# Designing a nanobody against a GAF domain-containing protein

The target is a GAF domain-containing protein from Actinomycetes: MTRPELSVARAFADLADALVDDFDLIDFLHLVAVRSQQSLGVDAVGILLADNHGGLNVVAASSEAARLLELFQLQAAEGPCLECYLSGTTVSSPDLAAEARWPRFVTHALKAGYRGVHAVPMRLHDTTIGGIDCAR

The starting nanobody, numbered sequentially along its chain: QVQLVETGGGLVQPGGSLKLSCAASGSTSSINAMGWYRQAPGKQRELVATMRSDGSIRSEDSVKGRFTISRDNAKNTVYLQMNSLKPEDTAVYYCNAIVLGRGVSTYWGQGTQVTVSS

Co-folded model of the target and the binder:
Amino acid sequence: MTRPELSVARAFADLADALVDDFDLIDFLHLVAVRSQQSLGVDAVGILLADNHGGLNVVAASSEAARLLELFQLQAAEGPCLECYLSGTTVSSPDLAAEARWPRFVTHALKAGYRGVHAVPMRLHDTTIGGIDCAR
Amino acid sequence: QVQLVETGGGLVQPGGSLKLSCAASGSTSSINAMGWYRQAPGKQRELVATMRSDGSIRSEDSVKGRFTISRDNAKNTVYLQMNSLKPEDTAVYYCNAIVLGRGVSTYWGQGTQVTVSS
Repeated sequence: MTRPELSVARAFADLADALVDDFDLIDFLHLVAVRSQQSLGVDAVGILLADNHGGLNVVAASSEAARLLELFQLQAAEGPCLECYLSGTTVSSPDLAAEARWPRFVTHALKAGYRGVHAVPMRLHDTTIGGIDCAR
Repeated sequence: QVQLVETGGGLVQPGGSLKLSCAASGSTSSINAMGWYRQAPGKQRELVATMRSDGSIRSEDSVKGRFTISRDNAKNTVYLQMNSLKPEDTAVYYCNAIVLGRGVSTYWGQGTQVTVSS
């Protein structure tokens, strides 16, 4: 069974594998992150996609500050979007000052001025292919 | 480059106990965390417990006090001791490893079935 969502998910997975090598794809995903940030009224949006080997990559961010937040999450190997990806479910932390799940991530995010974060899985059918982080 | 093999699942009555094992092989020196997720039929996969290489542990509230994660560094094996099992603990339990290298990579085992039923 083939659906348009399956084709889109495969395209995003292939983009994650190619992101380092194609500046036009990076520009497109950056625009998506910026427009999502504006539409949702949040301070930062980051988009993470899994490559074909299970590696998670920051493929787009609404700003350099947003990108640095996502890279720190990956460097620390903990955080809302990583957990969202591993579980395939929305992960919310509306008050980071009270958040105990990710102490390394939370310390950095609070210093960067963020107070809350929500991560939503990017799914194709039953497969989670990545996640979208929204921070305010 | 990390392979994970779970064992120890099975059928148990409510109130019973099981101990799951997950043996890691391959390029294990870069493993940052290992742990357990579970997925019940028709439900999303959920975190059960994880242990980072520095020994810090995180467990979900629904299993705290009943499930204990531990490890044997000599065998590159992580365990999940499950006590006071309830029917809602019925799920496939998956071992997960997080590897830090150039970036973050995640690895999963094949899963082991745990069934809690009268």

All structures here are predictions, and the binding outcomes are computed from them rather than measured.

## Variant 1

N32R + G103T ranks far higher than the start and becomes the best design so far. In CDR1, R32 rests against target A77, which asparagine only grazed. In CDR3, glycine had no stable contact, whereas T103 lies against the target strand at G55 and L56 and hydrogen-bonds to the L56 backbone. Either change may contribute.

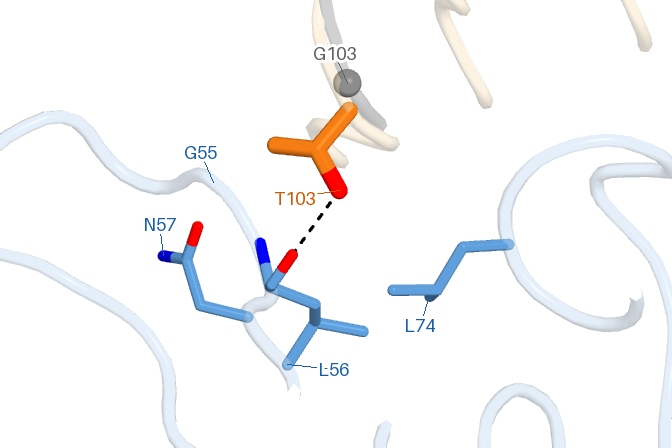
G103T beside target G55, L56 and N57, with the old side chain gray, the new one orange and target residues blue. Each close-up shows one of several predicted models, with close polar atoms joined by dashes; a bond that most other predictions lack is treated as absent in the text.

## Variant 2

I98N + T106I is predicted to diminish binding sharply. In CDR3, I98 covered target L82 and L86, but polar asparagine hardly reaches this hydrophobic helix surface. I106 adds contacts with target L82, Y85 and the G54 backbone, which apparently do not compensate.

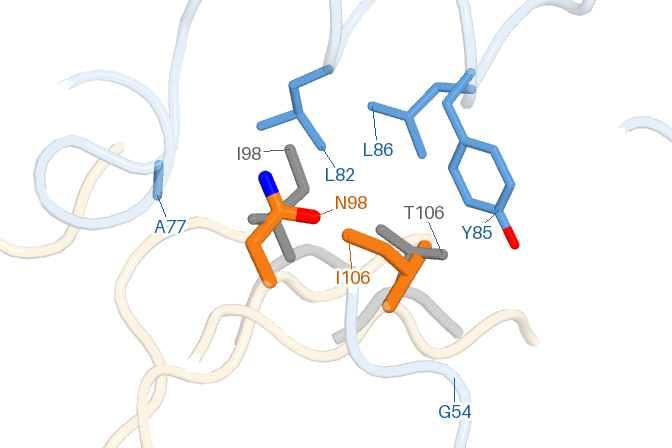
I98N + T106I near target L82, Y85 and L86.

## Variant 3

R52L + D54E, both in CDR2, ranks far lower. Leucine gives up R52's salt bridge to target E78 and its hydrogen bonds to the target backbone at A76 and A77. E54 preserves the salt bridge to target R104, so losing the arginine is the likelier cause.

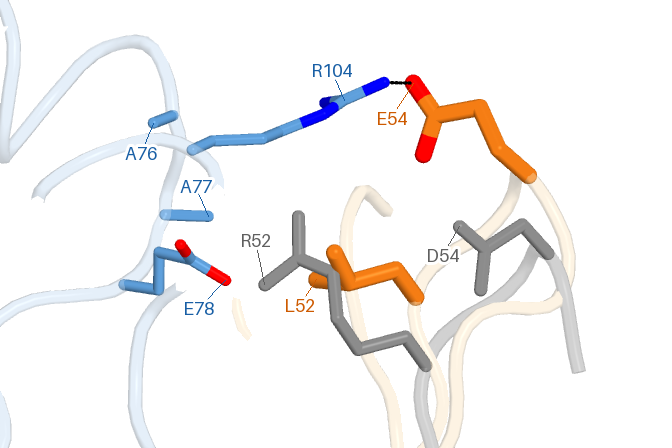
R52L + D54E near target A77, E78 and R104.

## Variant 4

V104I + S105F ranks lower. Both larger CDR3 side chains touch more of the target, I104 at L56 and F105 along H53 to G55. Elsewhere, binder I98 loses target L82 and binder L100 loses target Q75, suggesting that the bulk unseats the loop.

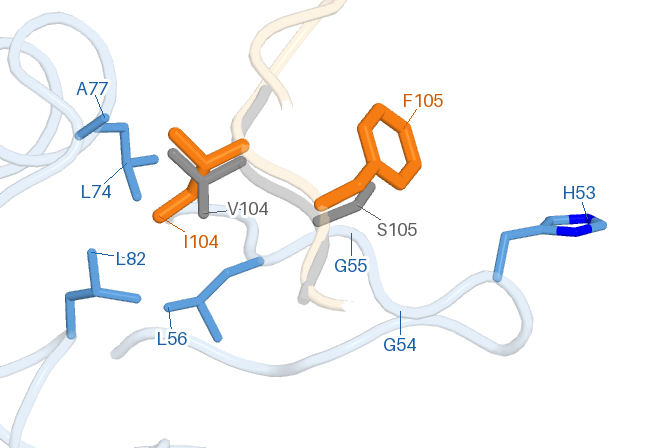
V104I + S105F beside target H53 to L56, L74 and L82.

## Variant 5

Predicted binding falls steeply with R58W + T103D. In CDR2, tryptophan lies against target A100 and R101 but forfeits arginine's salt bridge to target E83. D103 loses threonine's hold on the strand and brings a negative charge near target D51, a probable repulsion.

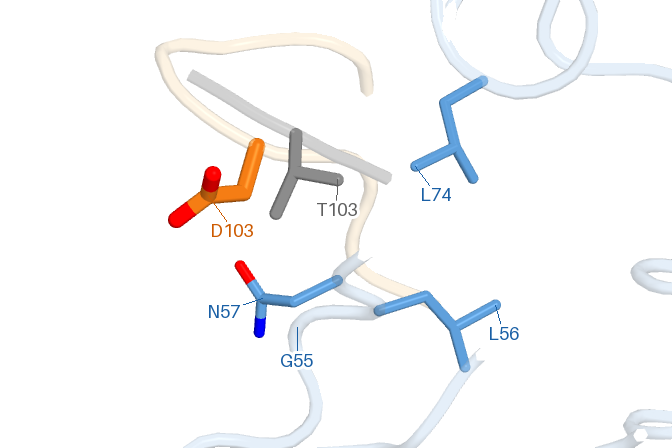
T103D beside target G55, L56 and N57.

## Variant 6

R32I + N96H ranks far lower. The nanobody shifts, and I32 leaves target A77 to brush target H30, L31 and V34. At the base of CDR3, H96 loses asparagine's faint contact with target L86, while binder I98 comes off the helix. Either change could drive the shift.

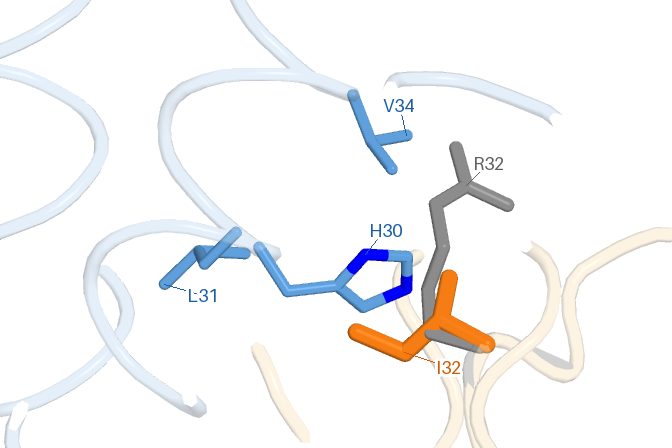
R32I near target H30, L31 and V34, with the earlier binder superimposed.

## Variant 7

R32K + V104A ranks about the same and is not kept. Lysine, long and positive like arginine, still rests on target A77. A104 no longer reaches target A77 or L82, but retains L74 and the backbone hydrogen bond to L56. That bond may matter more than filling the space.

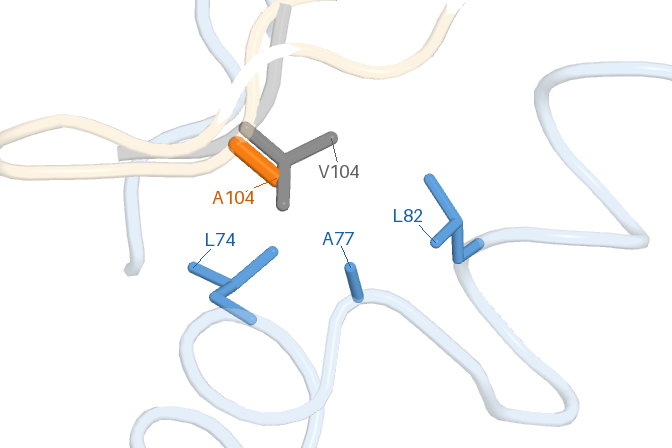
V104A facing target L74, A77 and L82.

## Variant 8

I98P + L100A is predicted to diminish binding greatly, and no reliable binding arrangement emerges. These CDR3 residues had covered target L82, L86 and Q75. Alanine offers less hydrophobic surface, and proline may distort the loop.

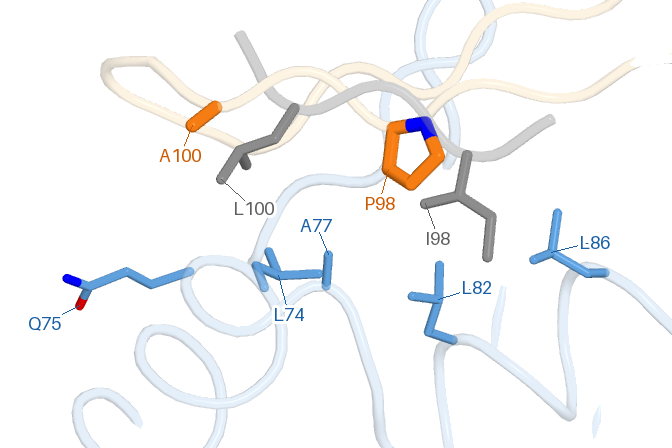
I98P + L100A near target Q75, L82 and L86.

## Variant 9

N96A + T106E ranks far lower, leaving the nanobody's placement uncertain. T106 sat on target L86, and a carboxylate probably suits that nonpolar neighbor poorly. N96 only grazed the same leucine, so its contacts say little about its role.

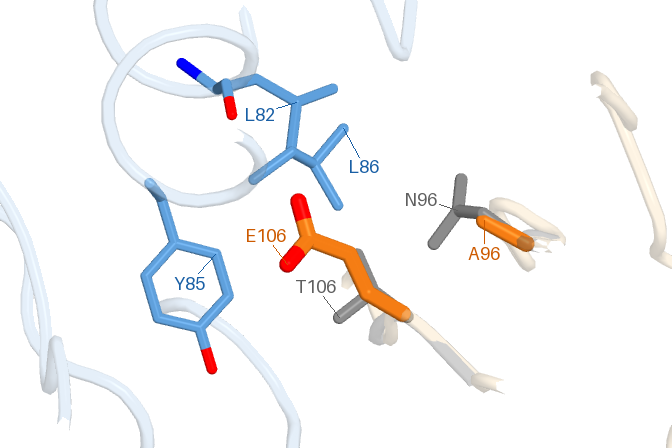
N96A + T106E overlaid on the earlier complex near target L82, Y85 and L86.

## Variant 10

With T103L + V104L, the design ranks lower. L104 reproduces valine's contacts, but L103 loses the hydrogen bond to target L56 and merely skims target D51 and N57. A small polar side chain seems to suit this strand better than a hydrophobic one.

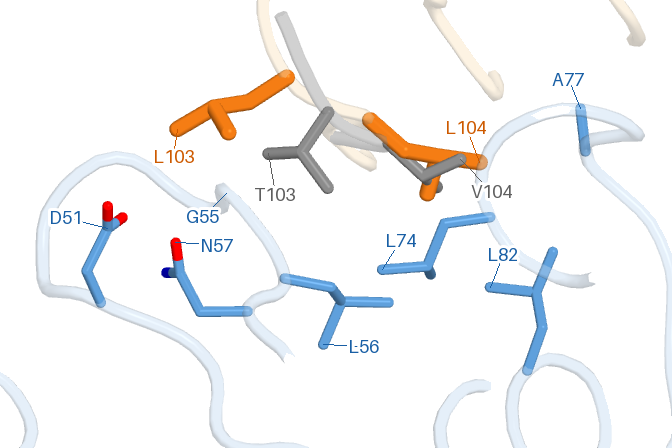
T103L + V104L near target D51, L56, N57 and L74.

## Variant 11

R32V + T106S brings a large drop in predicted binding. The nanobody docks differently: V32 trades target A77 for A50 and D51, and S106 trades target L86 for H125. Both side chains are smaller, and perhaps no longer secure the original site.

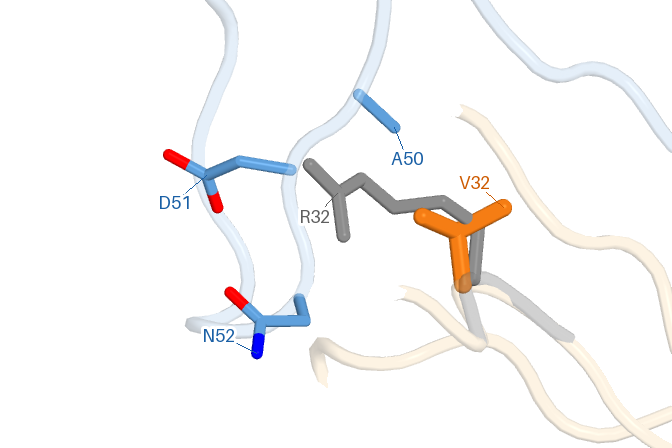
R32V near target A50, D51 and N52, with the earlier binder superimposed.

## Variant 12

R58M + I98F ranks far lower and yields no dependable complex. Methionine cannot form R58's salt bridge to target E83, and a rigid phenyl ring may fit poorly where I98 met target L82 and L86.

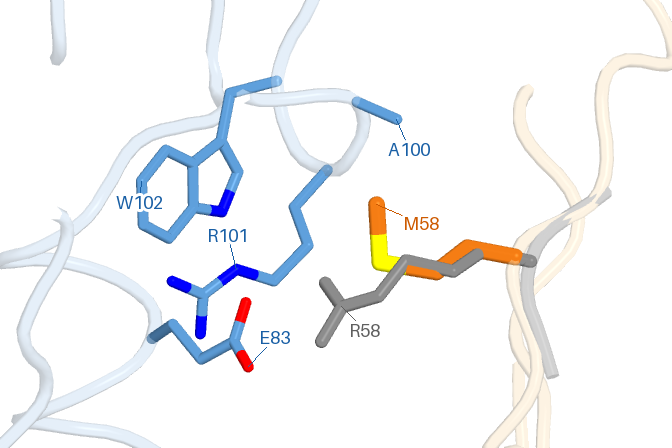
R58M overlaid on the earlier complex near target E83 and R101.

## Variant 13

R58Y + S105N is predicted to boost binding and becomes the best design so far. Tyrosine gives up the bridge to target E83, but lies against target A100 and R101 without placing a positive charge beside R101. N105 hydrogen-bonds to the backbone of target H53, where serine only brushed nearby glycines. Binder R52 also moves its backbone bonding from target A76 and A77 to R101. The gain cannot be assigned to one change.

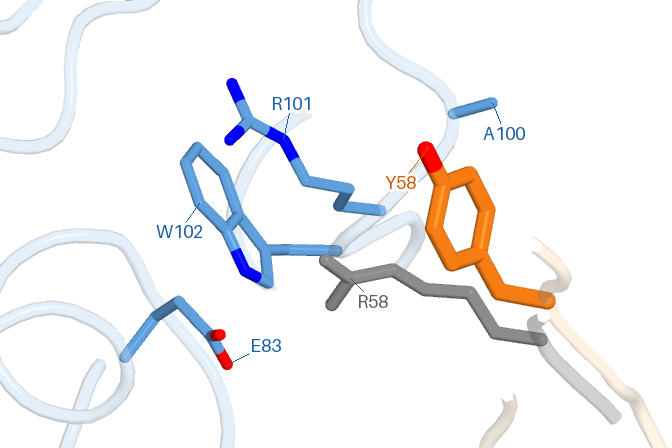
R58Y near target E83, A100 and R101.

## Variant 14

R52L + N96W ranks far lower than the new best design, with no trustworthy placement. Leucine again removes the charge that pairs with target E78, along with the bond to the target R101 backbone. Tryptophan may also crowd the base of CDR3, near target L86.

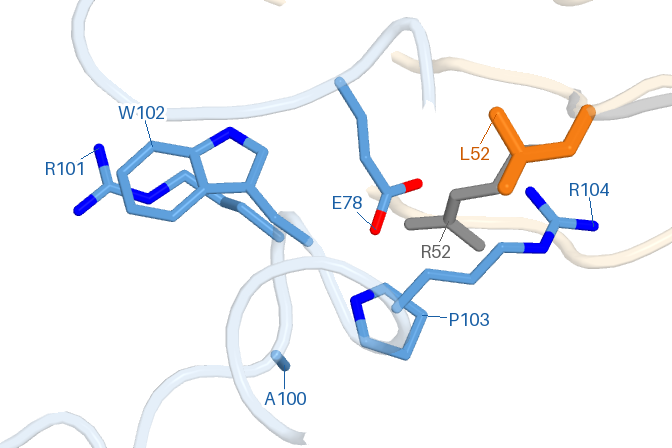
R52L overlaid on the earlier complex near target E78, R101 and P103.

## Variant 15

Y58E + T106Y is predicted to diminish binding severely, and the complex is too uncertain to read contacts from. Glutamate replaces the ring against target A100 and R101 and could be repelled by target E83. Tyrosine may be too large for threonine's place on target L86.

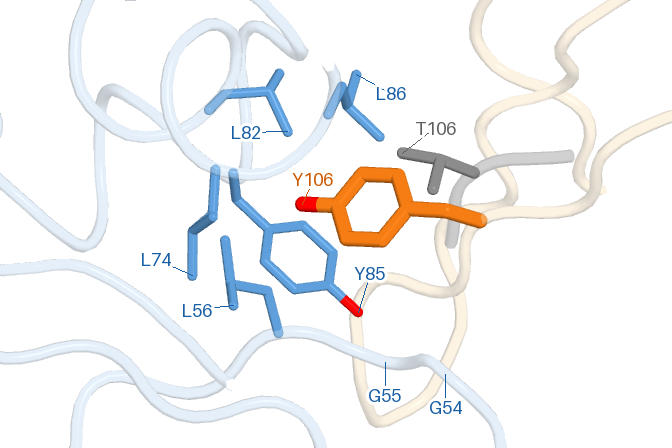
T106Y near target L82, Y85 and L86.

## Variant 16

Y58R + I98L leaves predicted binding essentially unchanged and is not carried forward. R58 restores the salt bridge to target E83, while L98 holds target L86 but loses A77 and L82. With binder N105 present, arginine and tyrosine both appear workable at position 58.

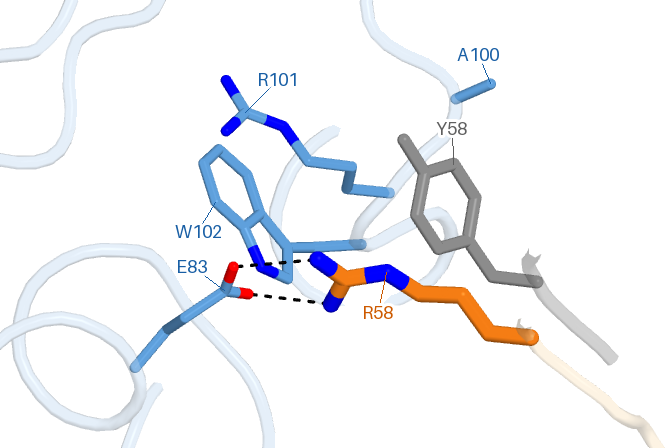
Y58R near target E83, A100 and R101.

## Variant 17

Y58S + N96V ranks far lower, and no convincing arrangement is found. Serine is probably too short to cover target A100 and R101 or reach E83. Valine removes N96's amide, which might help shape CDR3, though its slight contact with target L86 explains little.

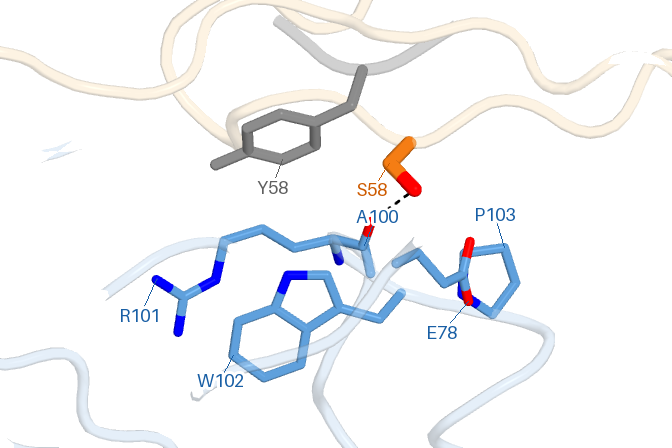
Y58S near target A100, R101 and W102.

## Variant 18

T103R + T106V ranks lower. R103 gains a salt bridge to target D51 but loses threonine's close fit and hydrogen bond at L56. V106 still touches target L86, yet binder R32, I98 and L100 each lose contacts. The new charge pair seemingly cannot offset this loosening.

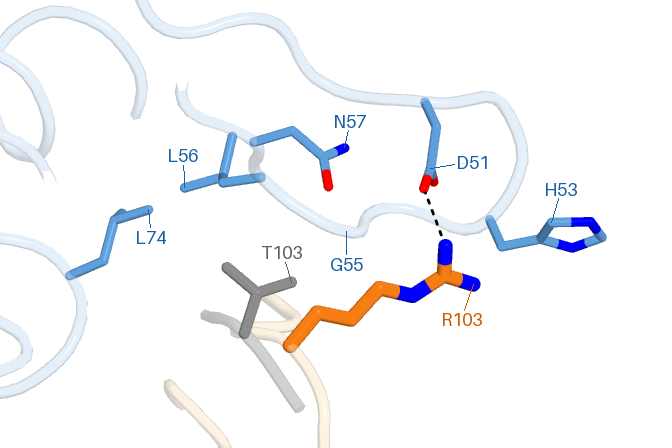
T103R near target D51, G55 and L56.

## What the target wants

The best design overall is variant 13, which carries N32R + R58Y + G103T + S105N. It ranks far higher than the start, and its interface is predicted with confidence.

Final sequence: QVQLVETGGGLVQPGGSLKLSCAASGSTSSIRAMGWYRQAPGKQRELVATMRSDGSIYSEDSVKGRFTISRDNAKNTVYLQMNSLKPEDTAVYYCNAIVLGRTVNTYWGQGTQVTVSS

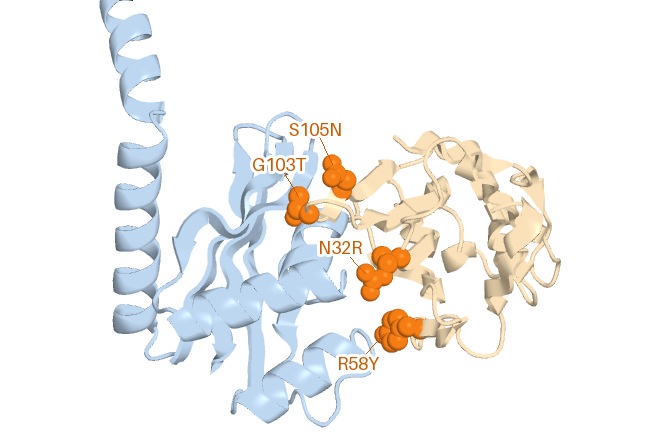
The final complex, with the target pale blue, the binder pale orange and the side chains changed from the start as orange spheres.

Because the changes came in pairs, preferences at single positions are inferences. Along the target strand and adjoining loop, the predictions favor hydrogen bonds to the backbone: binder T103 and V104 to target L56, and binder N105 to target H53. Position 103 does best with threonine, and position 104 with valine or perhaps alanine. Binder R102 adds a salt bridge to target D51.

On the target's hydrophobic helix surface around L82 and L86, the predictions favor isoleucine or leucine at binder position 98 and threonine at 106, supported by framework Y37 and W108. Nearby, binder L100 covers target Q75.

Elsewhere they favor a long, positive side chain at binder position 32 over target A77, binder R52 paired with target E78, binder D54 paired with target R104, and tyrosine or arginine at binder position 58 beside target R101.

The predictions argue against an acid at binder position 103, extra bulk at 104, a polar, aromatic or proline residue at 98, and replacing R52, N96 or T106. Added contacts tend not to help when CDR3 loses its fit elsewhere.